Client: What is the target, and where does the binder sit?

Consultant: It is an ArsR/SmtB family transcription factor from Streptomyces, possibly just one domain of it. The site combines an early helix, the loops beyond it and the C-terminal region. All structures and binding effects here are computed, not measured.

Client: Here is the target: MFKTLGDPVRLQLLMQLAERSGAEAAVHELADVGVSLATVSHHLKRLRCIGLIESRRDGRLIYYRLGVGVRAALMQILHQRSQVNVQ

And the starting nanobody: QVQLQESGGGLVQAGGSLRLSCAASGSISSIYRTGWYRQAPGKLRELVAAINRNDRTYYADSVKGRFTISRDNAKNTVYLQMNSLKAEDTAVYYCNAFIRVGGTASLYWGQGTQVTVSS

Predicted starting complex, target first:
Amino acid sequence: MFKTLGDPVRLQLLMQLAERSGAEAAVHELADVGVSLATVSHHLKRLRCIGLIESRRDGRLIYYRLGVGVRAALMQILHQRSQVNVQ
Amino acid sequence: QVQLQESGGGLVQAGGSLRLSCAASGSISSIYRTGWYRQAPGKLRELVAAINRNDRTYYADSVKGRFTISRDNAKNTVYLQMNSLKAEDTAVYYCNAFIRVGGTASLYWGQGTQVTVSS
């Protein structure tokens, strides 16, 4: 988890999924974070591979959601990091 | 360096209103997304509202219809208008923002502002 949180785009994508209280999101529903959709999809696949998010396919769309317990852990880590990394 | 500063918290009667401000300062290239979170004693921090650069908004179910998030780009400031306040809205409110400084984007948090709703 800590290694993934060093990438700000990947971190922001996790934050957006955490905001949904267990609801799912397709790639096009996530905010523009200054990178291509292909790059966003790559980050989401990496997050799924390491177990932080889950996916399901519904037709042509893939929906993502946070894994169980990840929201609480993420909020604690982000609070700690923002206090350490404020410059 | 980037700093986020919340303001506008305080003590208010149930049914009352407050307007929180989150002002971003520093060498900012872009602000992609700003959010308001809150944390009550003994509870996990939760998202309240967020606004994207394209003005798309998100609200927690517990605040829909009562709270409104808005942005003033000229001042790099995001507001949370909180109406019809309830005791369960009592919390420390934090803003965060995903901000590009030069070639690098990162997530920044403010220090928090207390909101207390009395009956």

Its residues are numbered sequentially, without an antibody scheme. If we swap in R33→G and F98→Y, does it hold onto the target any differently?

Consultant: Yes, it is predicted to lose hold. The binder's R33, in CDR1, forms a salt bridge with target E19 and lies against Q16, while F98, in CDR3, rests on target P8, V9, Q12 and V33. Glycine removes the charged side chain and tyrosine adds a hydroxyl to a largely nonpolar contact. The variant has no reliable placement, and either mutation could be responsible.

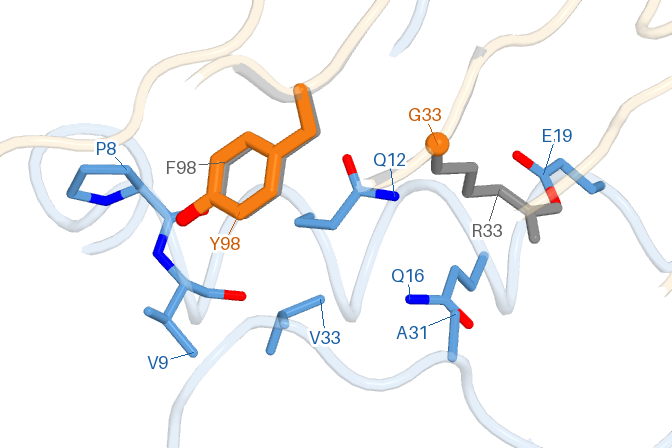
R33→G and F98→Y overlaid on the earlier pose near target Q12, Q16 and E19, with old side chains gray, new ones orange and target residues blue. Here and below, any dashes link polar atoms that lie close in one sampled model; some don't hold up in repeat predictions, and the text doesn't count them.

Client: How does S106→Y bind compared with the running best, our starting design?

Consultant: More weakly, in the prediction. This CDR3 serine only grazes target P8, and with tyrosine the binding pose becomes uncertain. A large ring may not fit there.

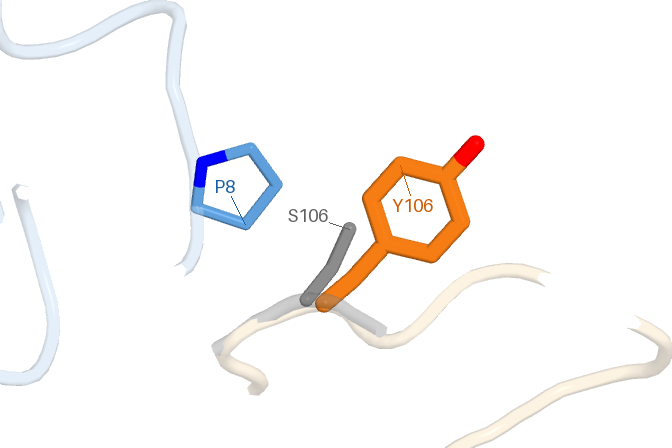
S106→Y overlaid on the earlier pose beside target P8.

Client: What's the verdict on Y58→D with N96→Y?

Consultant: Very favorable: much stronger predicted binding, making this the running best. In CDR3, N96 hardly reaches target M15, whereas tyrosine lies against it and hydrogen-bonds to E19. In CDR2, Y58 gives up its contact with E19, including a hydrogen bond to that residue's backbone, and aspartate only brushes E19 and R20. The binder's framework Y37 also settles against E19. Y96 plausibly helps by serving a nonpolar and a charged neighbor at once, but the two mutations share the credit.

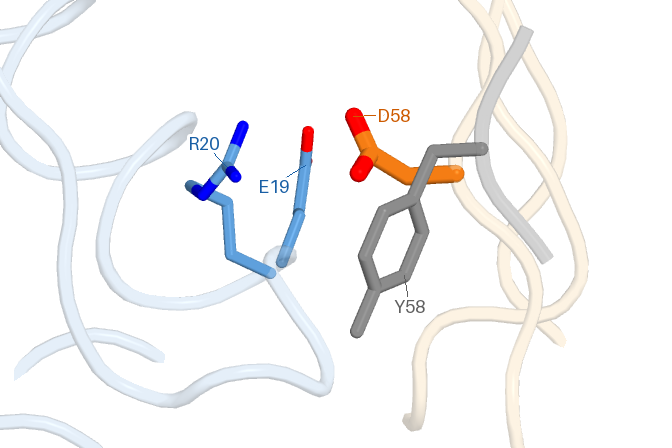
Y58→D beside target E19 and R20.

Client: Is R56→T a gain, a loss or neutral?

Consultant: A predicted loss. This CDR2 arginine sits near target R20, a like charge, but it also hydrogen-bonds to Q16 and the backbone of E29. The short threonine makes no lasting contact, so those bonds apparently outweigh any repulsion.

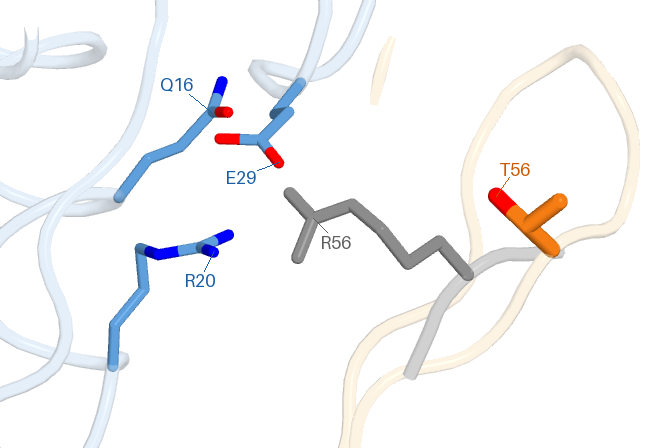
R56→T with target Q16, R20 and E29.

Client: Suppose R33→Y were present. Would this be a poorer binder?

Consultant: Yes, a far poorer one by prediction, with no dependable pose. Tyrosine might cover target Q16 as arginine does, but it cannot form the salt bridge with E19. As this mutation comes alone, it is good evidence that R33 matters, probably through its charge and reach.

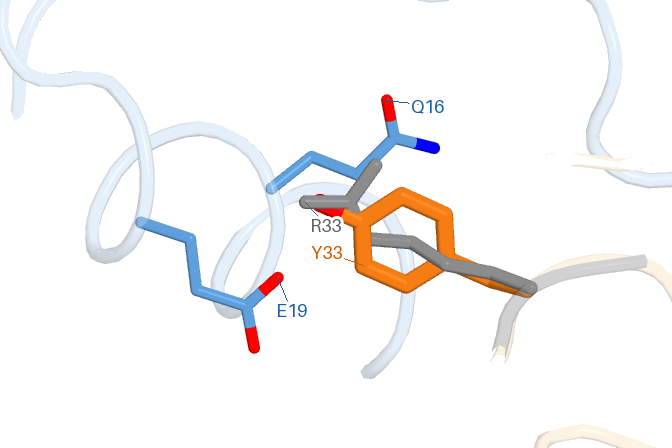
R33→Y overlaid on the earlier pose near target Q16 and E19.

Client: Do R56→Y and F98→L change the binder's hold?

Consultant: Yes, the modelled hold is much weaker. Y56 hydrogen-bonds to target R20, in place of arginine's bonds to Q16 and E29. L98 still meets Q12, as F98 does in the running best. The framework suffers too: Y37 loses target M15, L44 loses Q76, and R45 loses its hydrogen bond to S82. The binder may be shifting, though neither mutation can be singled out.

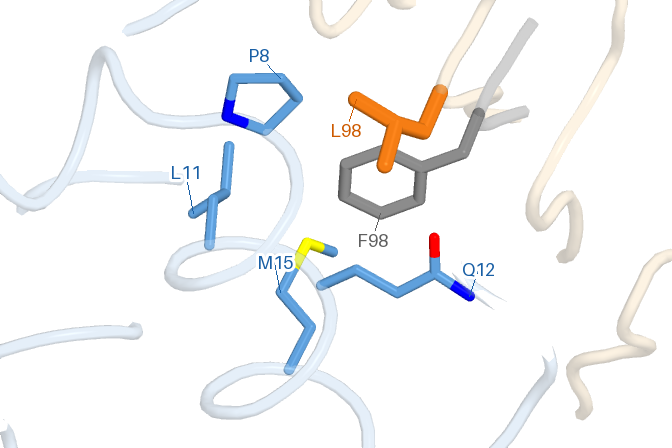
F98→L among target P8, L11, Q12 and M15.

Client: Describe how R53→N with Y96→W compares with the running best.

Consultant: It is expected to bind far more weakly. In CDR2, the salt bridge from R53 to target D32 becomes a hydrogen bond from a neutral asparagine. Tryptophan still covers M15 but lacks tyrosine's bond to E19, and the binder's R56 loses its bond to target E29. Each mutation weakens a link to an acidic residue, so both may contribute.

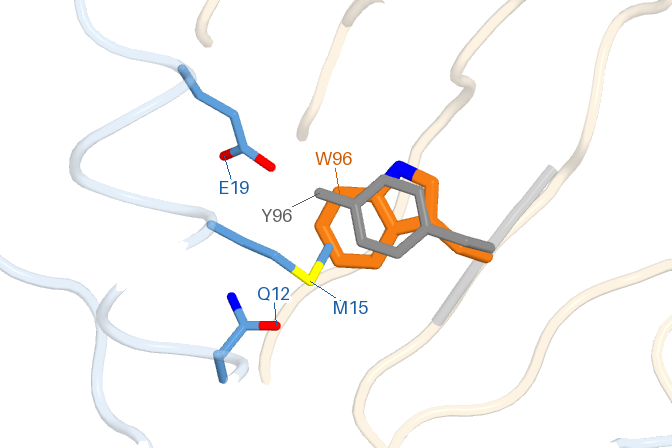
Y96→W with target Q12, M15 and E19.

Client: And the verdict on Y32→L with R33→A?

Consultant: Very unfavorable: much weaker predicted binding and an unresolved pose. The ring of Y32, in CDR1, normally lies over V33 and G34 in a target loop. Leucine is nonpolar but not flat, and alanine cannot pair with E19. Losing R33 could be enough, so this says little about leucine.

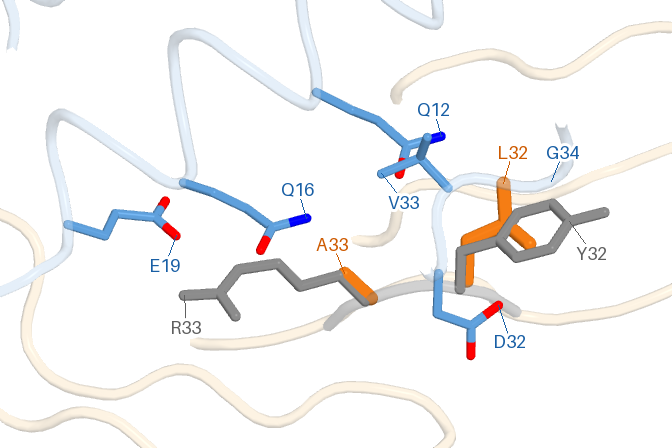
Y32→L and R33→A overlaid on the earlier pose near target E19, V33 and G34.

Client: How would you label R33→S with F98→I?

Consultant: A large computed loss, with no trustworthy placement. Serine is too short to replace arginine against target Q16 and E19, and isoleucine puts a branched chain where a ring meets Q12. The missing salt bridge is a likely cause, leaving isoleucine's part unknown.

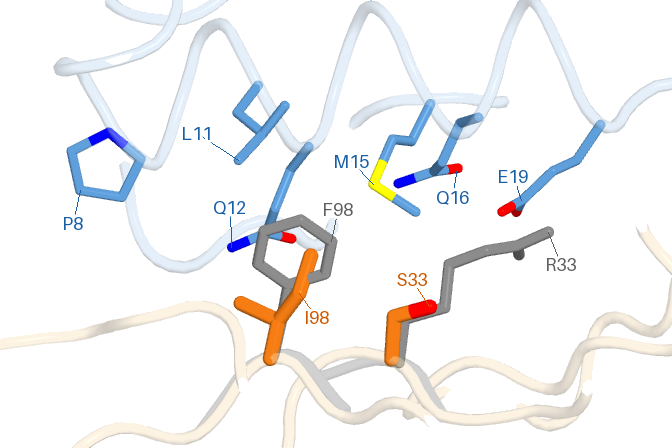
R33→S and F98→I overlaid on the earlier pose near target Q12, Q16 and E19.

Client: Would Y32→Q with R33→F make a poorer binder?

Consultant: Yes, the prediction is far poorer, and the pose is again uncertain. Glutamine takes the ring away from target V33 and G34, while phenylalanine offers E19 no charge. Bulk at binder position 33 seems to be no substitute for arginine.

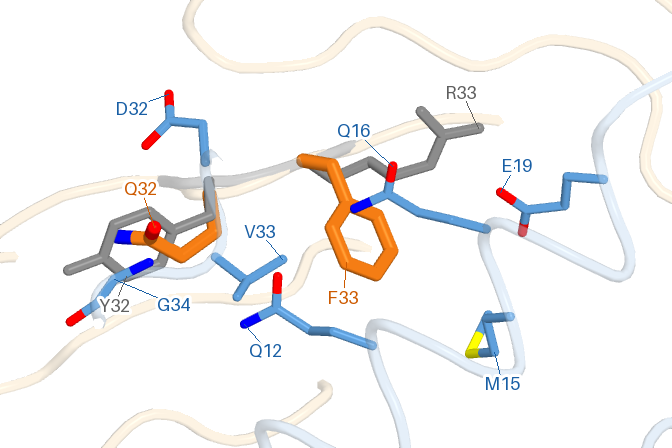
Y32→Q and R33→F overlaid on the earlier pose near target E19, V33 and G34.

Client: If we swap in Y96→K and F98→Y, is the hold any different?

Consultant: Yes, it is predicted to weaken sharply. Lysine could in principle pair with target E19, but it gives up the ring against M15, while Y98 adds a hydroxyl near Q12. With no convincing pose, the new contacts cannot be read and the blame cannot be divided.

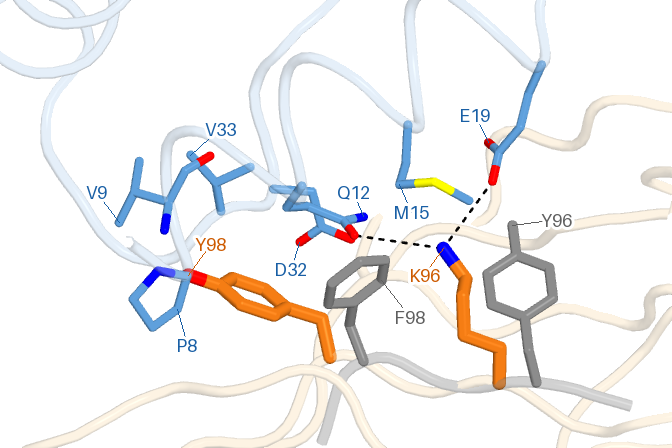
Y96→K and F98→Y with target Q12, M15 and E19.

Client: How does L107→A compare with the running best?

Consultant: It binds more weakly in the model. This CDR3 leucine rests against target M15, and alanine makes no sustained contact. The binder's W109 comes up against M15, while its Y32 loses target V33. That rearrangement apparently cannot make up for leucine's nonpolar bulk.

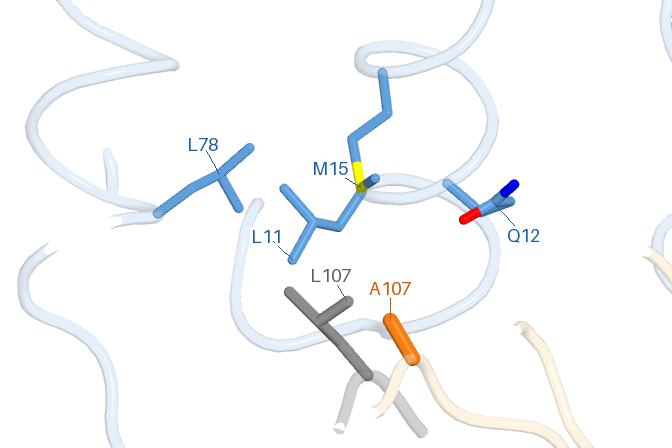
L107→A among target L11, Q12, M15 and L78.

Client: What's the verdict on Y96→N with S106→G?

Consultant: Unfavorable: weaker predicted binding. Returning to asparagine removes the hydrogen bond to target E19 and most of the contact with M15. G106 only skims P8, V86 and Q87, where serine has no stable contact. New contacts appear, from binder Q39 to target H79 and binder Y108 to target Q87, but Y37 loses M75. This fits a useful role for Y96, although glycine may contribute to the drop.

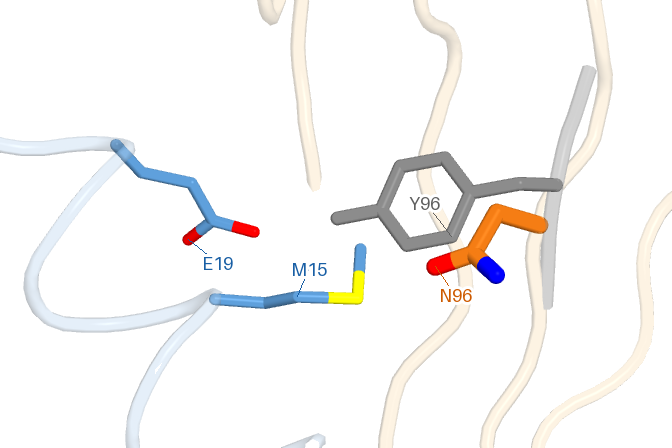
Y96→N beside target M15 and E19.

Client: Gain, loss or neutral for N54→Y?

Consultant: A predicted gain, and the new running best. This CDR2 asparagine has no consistent contact, whereas tyrosine lies against target D32, the salt-bridge partner of binder R53. The added surface probably explains the benefit, even though R56 loses its bond to the backbone of target E29.

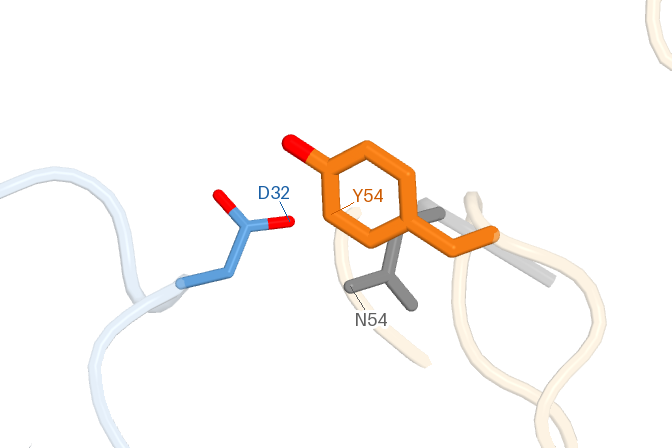
N54→Y beside target D32.

Client: Suppose we had Y32→V and Y96→V. A poorer binder?

Consultant: Yes, it is expected to be much poorer. Y32 spans target D32, V33 and G34, and valine no longer reaches G34. V96 scarcely meets M15 and cannot hydrogen-bond to E19. Binder N52 gains a bond to target D32, but binder D58 ends up near E19, a like charge. Both valines seem too small, though their effects are not separable.

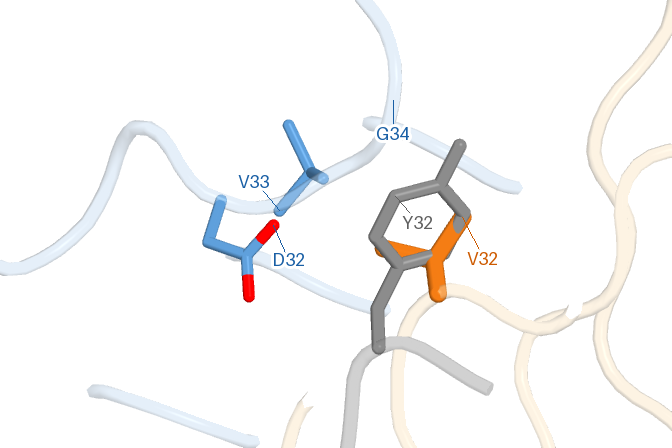
Y32→V with target D32, V33 and G34.

Client: With D55→G and A105→L, does the binder hold on any differently?

Consultant: Yes, it is predicted to hold on better, and becomes the running best. In CDR3, A105 only brushes target P8 and V33, while leucine sits against P8, a good nonpolar match. Binder F98 shifts from P8 and V9 to L11, and R33 adds contact with Q12, including a backbone hydrogen bond. Position 55, in CDR2, has no persistent contact as either residue. Leucine is the more visible explanation, but glycine could help by easing the loop's shape or removing a charge.

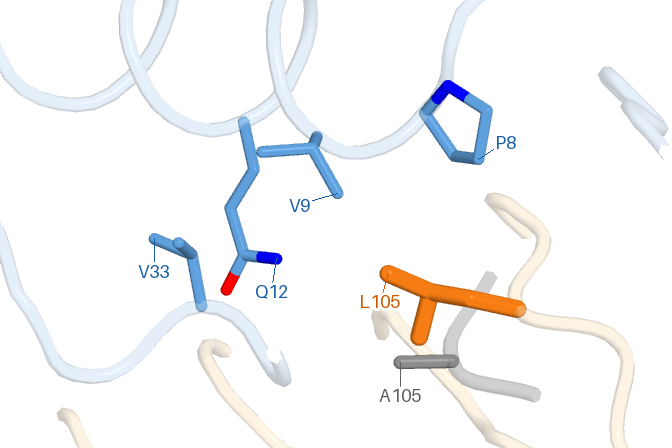
A105→L among target P8, V9, Q12 and V33.

Client: Describe how T104→E binds compared with the running best.

Consultant: About the same, by prediction, so it is not kept. This CDR3 threonine just grazes target Q87, and glutamate finds no regular partner. The position seems peripheral.

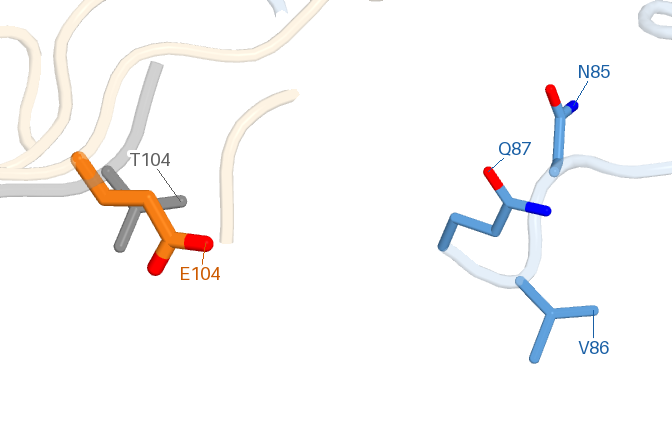
T104→E near target N85, V86 and Q87.

Client: Which design is best overall?

Consultant: The one carrying N54→Y, D55→G, Y58→D, N96→Y and A105→L. It is predicted to bind far better than the start, with a confidently modelled interface.

Its sequence is: QVQLQESGGGLVQAGGSLRLSCAASGSISSIYRTGWYRQAPGKLRELVAAINRYGRTDYADSVKGRFTISRDNAKNTVYLQMNSLKAEDTAVYYCYAFIRVGGTLSLYWGQGTQVTVSS

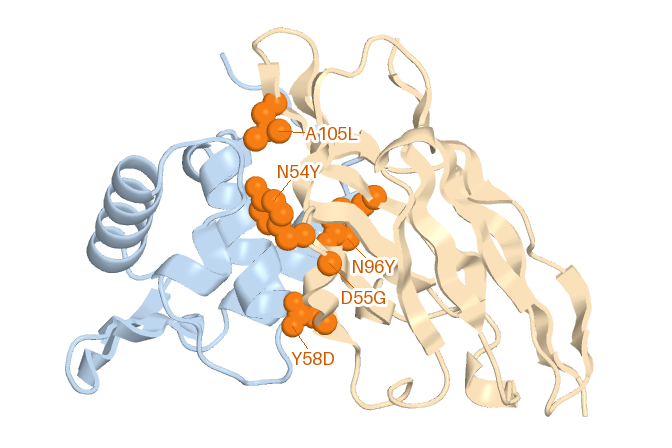
The final complex, with the target pale blue, the binder pale orange and the side chains that differ from the start as orange spheres.

Client: So what does this target want from a binder?

Consultant: The predictions favor a mixed polar and nonpolar grip around target M15 and E19. Binder R33 supplies a long positive side chain for E19, while Y37 and Y96 each offer a ring to M15 and a hydroxyl to E19. Nearby, sizable nonpolar residues suit the helix: F98 against L11, Q12 and M15, L105 against P8, and L107 against L11.

At the target loop from D32 to G34, they favor the binder's R53 for charge pairing and its Y32 and Y54 for broad contact. Framework Q39, L44 and W109 cover the target's C-terminal region, though no mutation tests them. The evidence for Y32, R53, G55, D58, Y96, F98 and L105 comes only from paired mutations, so it is less certain.

They argue against replacing R33, shrinking L107, putting tyrosine at 106, or giving up the ring and hydroxyl at 96. They also argue against trading R56 for threonine, even though that removes a like charge near target R20.